The target was a bacterial ThiS family protein.

Target sequence: MPTVHFTANLQRHVASPTIVVEGATVGEVLAAVFEQNPRLRGYVVDEQGAVRKHMNVFIDGVQLRDRAGTSDAVTPESEIYVIQALSGG

Starting nanobody, numbered sequentially along the chain: EVQLVESGGGVVQPGGSLRLSCAASGFTVSNYLMSWVRQAPGKGPEWVSSIADGNGIRMYADSVKGRFTISRDNSKNTLYLQMNSLRPEDTALYYCAKDAPISWLEDRSSQGTLVTVSS

Modelled complex:
């Protein structure tokens, strides 16, 4: 099962522990994360479900390609990092 | 007390290289995700690169990928940023941080190191 890591700065606003979830794509993984922690959704994705401009998602060190559809593949061994790139203001 | 001291900045021509250092005290760098953040004059902070705790996965902003390399030396408790193929838009004050902070200025205790890329 893929492992999802969040940076400590996100944790100042919402509980975002390292979590292990099922999913074969980034979108499936994020949906599983949001199911367990619904407050994270607004920090990570916009109203259309696209990854917010100031958020970076990395899959094993490779940046997410499909920010709108989040279709990038993941494996059970994947290490996914969700990083805020800029101040949201 | 946690302290981070950046060094290695300077003035360089486009296409040049610099290596930044971040000496840490008060904590062990390999136990944390460590980041480089930069702030150009009149702009907000921009995340540049991170290196993960434990597994050492390295991550880069699109603007620097392929040109910059983050690394650490655990024996010296020091984080590095090797910057190659520098461009005028890389001109900024560079900081290192524990984690990838958003509200950097509120928590920052370091001066950063200035990089100026100009002909």
């Amino acid at each position: 099962m893929p492992t999802v890591h969040f940076t400590a700065n996100l944790q100042r606003h919402v509980a975002s522990p390292t979590i292990v979830v099922e999913g074969a794509t980034v979108g499936e993984v994020l949906a599983a994360v949001f199911e367990q922690n619904p407050r994270l959704r607004g920090y990570v994705v916009d109203e259309q479900g696209a990854v917010r401009k100031h958020m970076n998602v990395f899959i094993d060190g490779v940046q997410l390609r499909d920010r709108a559809g989040t279709s990038d593949a993941v494996t059970p061994e994947s290490e996914i990092y969700v990083i805020q790139a800029l101040s949201g203001g | 007390e946690v302290q981070l001291v950046e060094s290695g900045g300077g003035v360089v021509q486009p296409g040049g290289s610099l290596r930044l250092s971040c000496a840490a005290s008060g904590f062990t760098v390999s136990n944390y995700l460590m980041s480089w953040v930069r702030q150009a004059p009149g702009k907000g902070p921009e995340w540049v690169s991170s290196i993960a705790d434990g597994n050492g996965i390295r991550m880069y902003a699109d603007s620097v990928k392929g040109r910059f390399t983050i690394s650490r030396d655990n024996s010296k408790n020091t984080l590095y940023l090797q910057m190659n193929s520098l461009r005028p838009e890389d001109t900024a004050l560079y900081y290192c941080a524990k984690d990838a902070p958003i509200s950097w200025l509120e928590d920052r205790s370091s001066q950063g190191t200035l990089v100026t890329v100009s002909s």

Every structure and every effect on binding described here was predicted by computation, not measured.

The first step made four replacements in the binder, N55→K, I57→T, R58→H and A100→H, and brought a predicted loss. In the starting design, I57 lay against target D60 and E79, while A100 met target T7 and hydrogen-bonded through its backbone to target N9. The other two positions only grazed the target. The variant could not be placed with confidence, so the cause stayed unresolved, and the starting design remained the incumbent.

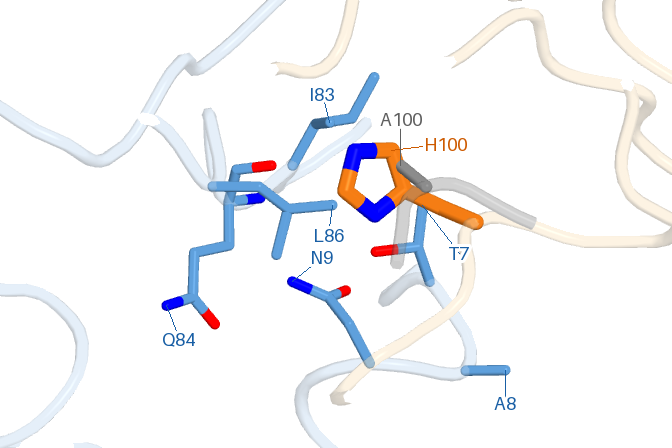
Binder A100→H near target T7, A8, N9 and I83, with the old side chain in gray, the new one in orange and target residues in blue. Each close-up shows one of several predicted models, with close polar atoms joined by dashes; the description keeps to bonds found in a majority of the models.

Next came L33→Q, S50→D, I102→R and D107→Y, for a large predicted loss. Binder L33 had rested on target Y81, I102 had met target N9 and Q84, and D107 had formed a salt bridge with target R12. No reliable pose emerged. Removing an acid while adding an arginine near target R12 may have been unfavorable, but so may making position 33 polar.

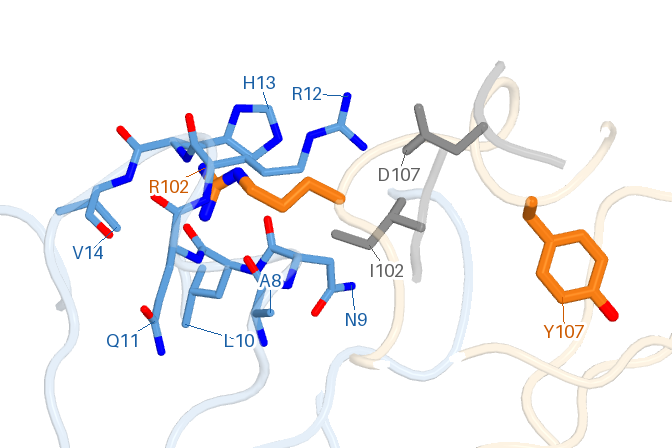
Binder I102→R and D107→Y, laid onto the earlier design's pose, beside target A8 through V14.

D99→W, tried alone, gave a predicted loss. The binder's aspartate had sat against target A8, and the tryptophan variant had no dependable placement. A large indole ring plausibly did not fit where a short polar side chain had approached this target loop.

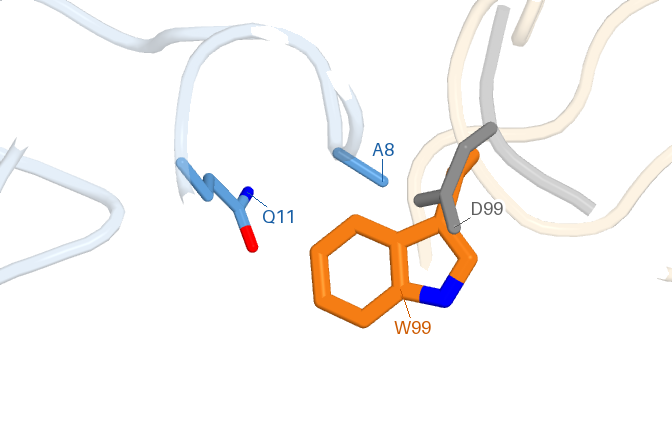
Binder D99→W with target A8 and Q11.

The fourth step paired I57→K with M59→I, and the predicted loss was large. Binder M59 had reached across target F58, Y81 and I83, a hydrophobic patch on the strands that a shorter, branched isoleucine might cover poorly. Lysine at 57 could in principle have complemented target D60 and E79, but the complex was too uncertain to show any such pairing.

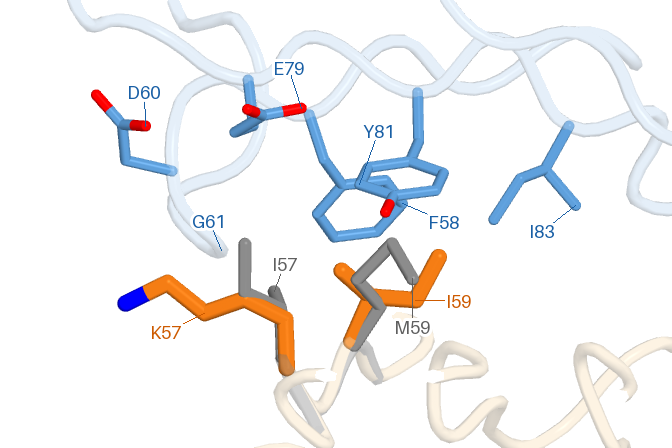
Binder M59→I and I57→K, laid onto the earlier design's pose, with target F58, D60, E79, Y81 and I83.

I57→W on its own produced a predicted loss. Isoleucine had fitted against target D60 and E79, whereas the variant lacked a trustworthy pose. Since tryptophan is also hydrophobic, the result suggested that size or shape mattered at this binder position.

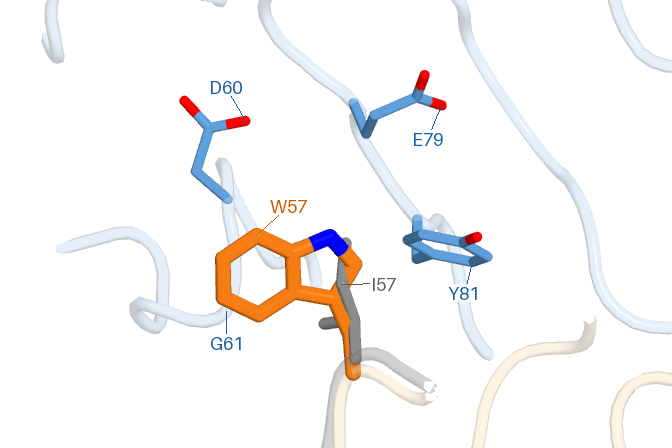
Binder I57→W among target D60, G61, E79 and Y81.

A100→V on its own produced a predicted gain. Valine kept alanine's contact with target T7 and its backbone hydrogen bond to target N9, and added packing against target N9 and I83. Its extra methyl groups probably filled spare room without disturbing the main chain. Elsewhere, binder V37 reached target L86 and binder E106 formed a salt bridge with target R12, while binder W47 drew away from target N56 and A85. This variant became the incumbent.

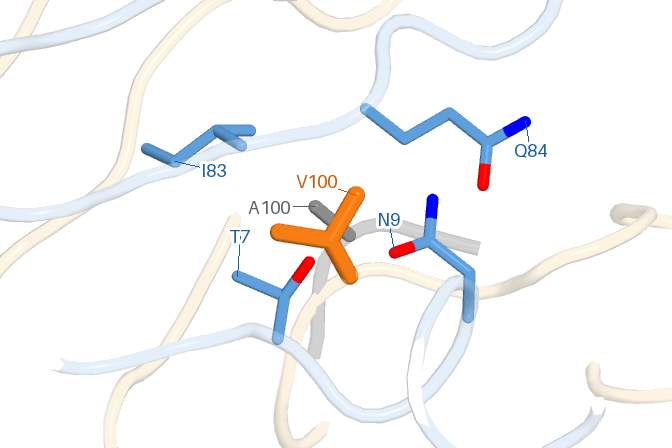
Binder A100→V with target T7, N9, I83 and Q84.

The seventh step, D53→K with V100→D, ended in a predicted loss. Binder D53 had brushed target Y81, and lysine found no lasting partner. Aspartate at 100 hydrogen-bonded to target T7 and the backbone of N9 but gave up target I83, and neighboring binder D99 lost its hold on target A8. The new polar bonds may not have repaid the cost of partly burying a charge, although the two replacements were not separated.

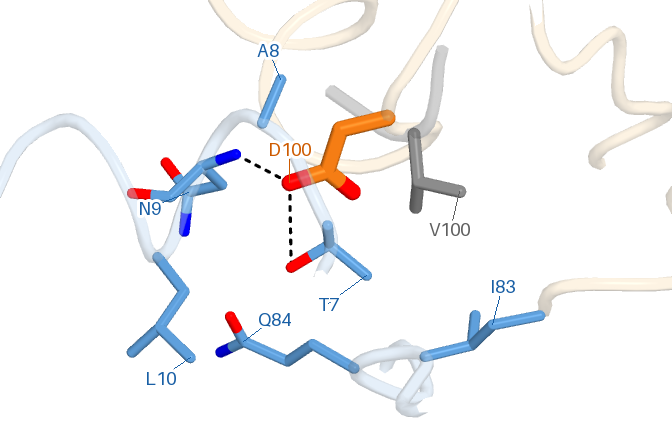
Binder V100→D with target T7, A8, N9 and I83.

P101→M led to a predicted loss. Proline had only skimmed target N9 and L86, and methionine made fuller contact with target A8. However, binder V37 and P45 both came away from target L86. The rigid proline may have held the binder loop in a shape that let those framework residues reach the target's tail.

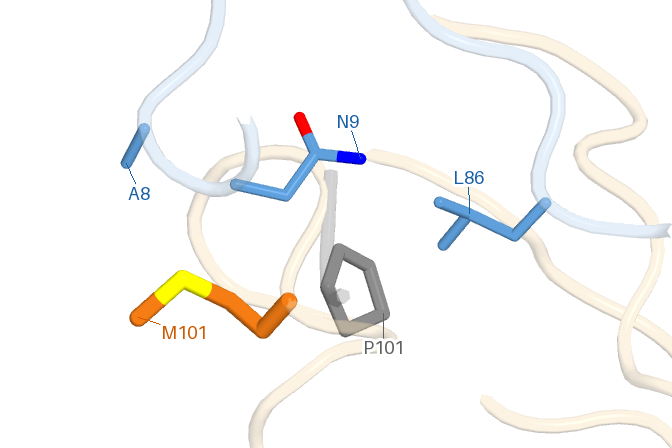
Binder P101→M near target A8, N9 and L86.

D53→N, I57→V, V100→I and I102→F together registered a predicted loss. Phenylalanine extended position 102 from target N9 and R12 to H13 and Q84, and position 53 stayed marginal. Valine at 57, however, largely withdrew from target D60 and E79, and isoleucine at 100 kept the backbone bond to target N9 but not the packing there. Binder V37 also left target L86, and binder D99 lost its hydrogen bond to target A8. The added aromatic contact apparently did not offset these losses.

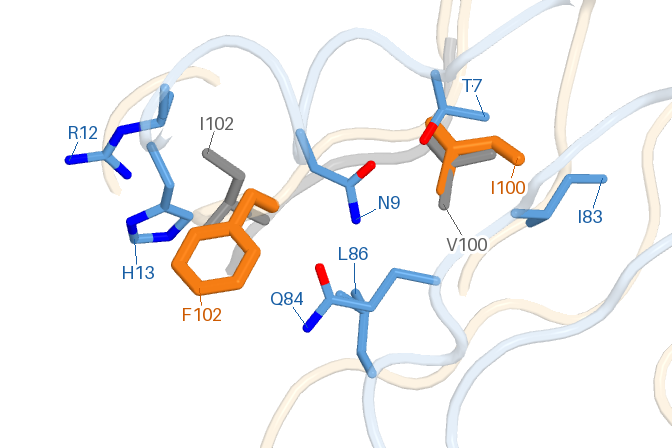
Binder I102→F and V100→I with target T7, N9, R12, H13, I83 and Q84.

With A52→G, the prediction was essentially unchanged. Alanine's methyl group had leaned on target Y81, and glycine hardly reached the ring, so that contact seemed dispensable. The incumbent was kept, still with A52.

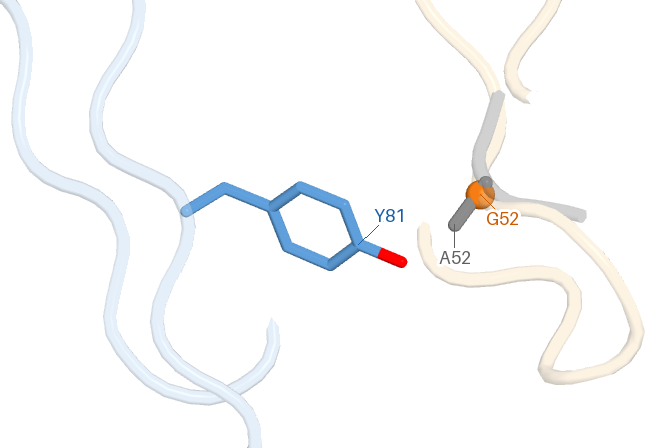
Binder A52→G beside target Y81.

The eleventh step combined I57→T, R58→K, M59→V and I102→L, and a large predicted loss followed. No credible pose was available for comparison. The binder side chains facing target D60 and E79 and the F58, Y81 and I83 patch had both been shortened, which may have undercut packing on the strands. A contribution from position 58, or from position 102 beside target N9 and R12, could not be excluded.

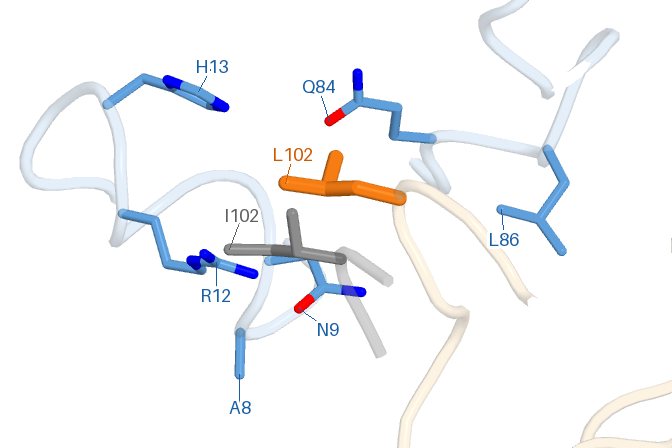
Binder I102→L with target N9, R12, H13 and Q84.

V100→P came out as a predicted loss. Valine's packing against target T7, N9 and I83 dwindled to glancing contact with A8 and N9, and the backbone hydrogen bond disappeared. Proline has no amide hydrogen and restricts the main chain, and either property could have explained this. Binder D99 also lost its bond to target A8, and binder E106 its salt bridge to target R12, although binder W104 picked up target L86.

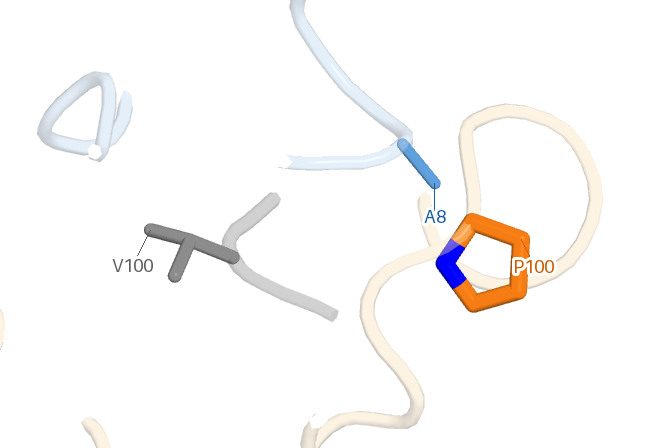
Binder V100→P near target A8, with the old binder laid onto the new pose.

A52→G, D53→E, I102→T and D107→G, made together, yielded a predicted gain. The longer glutamate hydrogen-bonded to target Y81, which aspartate had scarcely reached. Threonine preserved isoleucine's contacts with target N9 and R12 and added a hydrogen bond to R12. The glycines gave up packing against target Y81 and a faint contact with target R12. The new hydrogen bonds were a plausible explanation, though neither was tested alone. All four replacements joined V100 in the incumbent.

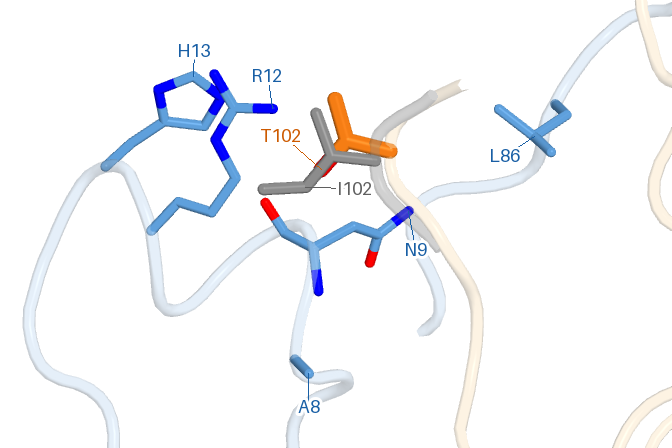
Binder I102→T with target A8, N9, R12 and H13.

N31→D with W104→F left the prediction about level. Neither binder position held a steady contact with the target before or after. A hydrogen bond appeared between binder E53 and target H5 without evident benefit, and the pair was not carried forward.

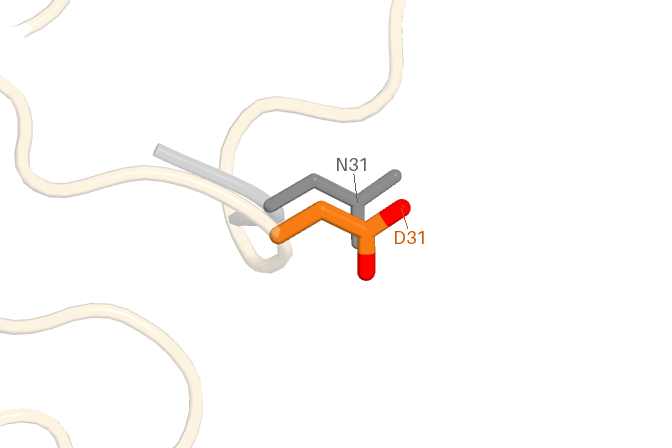
Binder N31→D, with no target residue close enough to be drawn.

The fifteenth step was the single replacement I57→E, which caused a large predicted loss. Isoleucine had lain against target D60 and E79, so glutamate would have brought a negative charge up to two acids. Repulsion was the likeliest reading, though the variant's placement was too uncertain to confirm it.

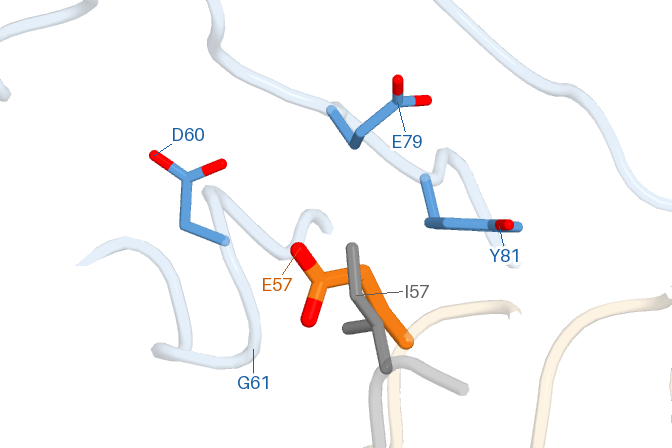
Binder I57→E among target D60, G61, E79 and Y81.

G54→H with L105→Y returned a predicted gain. Neither the old nor the new binder residues touched the target consistently, so the contacts did not explain the result. Both replacements passed into the incumbent, with their separate contributions unknown.

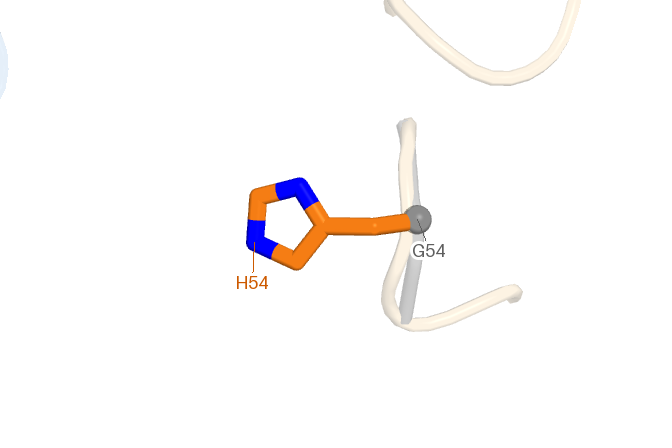
Binder G54→H, with no target residue within drawing range.

S103→A and W104→F made no appreciable difference to the prediction. Serine's slight contact with target L86 vanished with alanine, and neither aromatic residue at 104 engaged the target steadily. These binder side chains appeared to contribute little directly, and the incumbent stood.

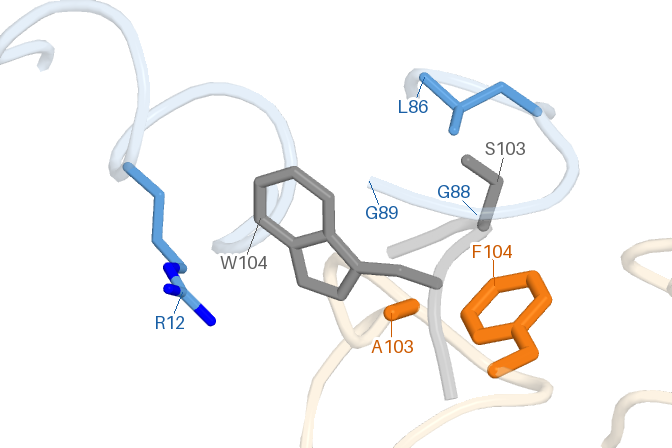
Binder S103→A and W104→F with target R12, L86, G88 and G89.

E53→M, N55→V, M59→V and D99→Y resulted in a large predicted loss. In the incumbent, E53 and N55 both hydrogen-bonded to target Y81, M59 covered target F58, Y81 and I83, and D99 sat against target T7 and A8, bonding to the latter's backbone. The variant could not be positioned reliably. It probably disturbed the contacts with both the strands and the loop, but no single replacement could be blamed.

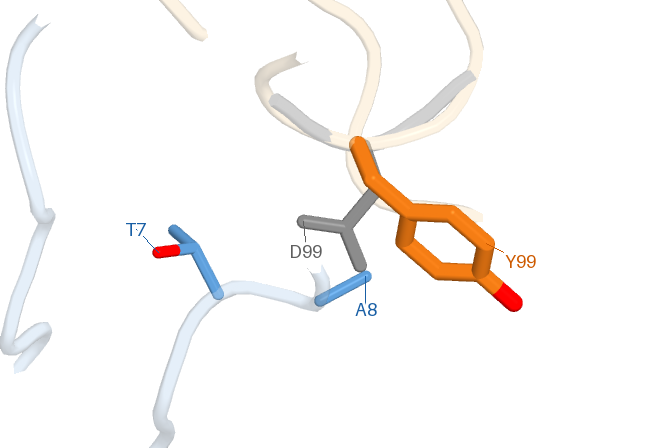
Binder D99→Y, laid onto the earlier design's pose, with target T7 and A8.

N31→D by itself was neutral in the prediction. Neither asparagine nor aspartate had a stable partner on the target, in keeping with the earlier paired step, and the replacement was not retained.

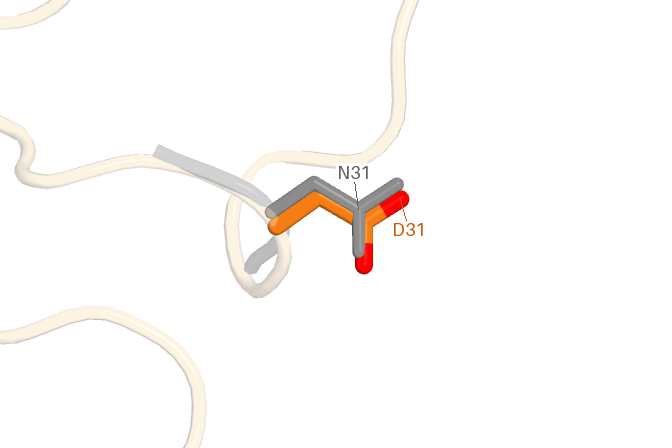
Binder N31→D, with no target residue near enough to appear.

The best design overall was the incumbent from the sixteenth step, carrying A52→G, D53→E, G54→H, A100→V, I102→T, L105→Y and D107→G. It showed a large predicted gain over the start, and its modelled interface was moderately confident.

Final sequence: EVQLVESGGGVVQPGGSLRLSCAASGFTVSNYLMSWVRQAPGKGPEWVSSIGEHNGIRMYADSVKGRFTISRDNSKNTLYLQMNSLRPEDTALYYCAKDVPTSWYEGRSSQGTLVTVSS

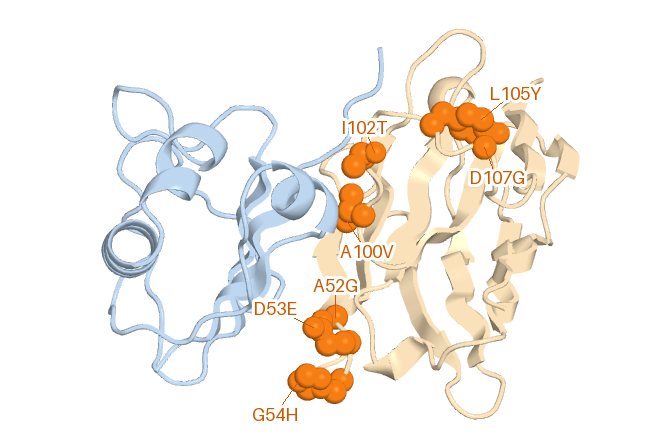
The whole final complex, with the target in pale blue, the binder in pale orange and the side chains that differ from the start as orange spheres.

On the target's strands, the predictions favored hydrophobic cover with a polar rim. Binder W47 and M59 covered target F58 and I83, binder L33 and M59 met target Y81, and binder E53 and N55 hydrogen-bonded to that tyrosine. Long, flexible methionine looked preferable at 59, although its branched substitutes were tried only alongside other replacements. Position 57 favored a medium-sized, uncharged side chain against target D60 and E79, and every variant that gave up its isoleucine fared worse.

Around target T7 to R12, the predictions favored compact side chains and an intact backbone hydrogen-bonding capacity. That meant aspartate at binder 99, valine at 100 and proline at 101, with valine the only gain traced to a single replacement. Binder T102, supported only as part of a group, lay against target N9 and R12, and acidic binder E106 paired with R12. The target's tail, L86 to G88, was held by binder V37, P45, E46 and W47 through packing and backbone hydrogen bonds, though none of these positions was varied.

The predictions argued against an acid or a bulky ring at binder 57, a large aromatic at 99, proline at 100 and methionine at 101. Less directly, they disfavored shortening 59 or putting a charge at 100. New local contacts generally did not pay when the existing hold on target A8, N9 or L86 loosened with them.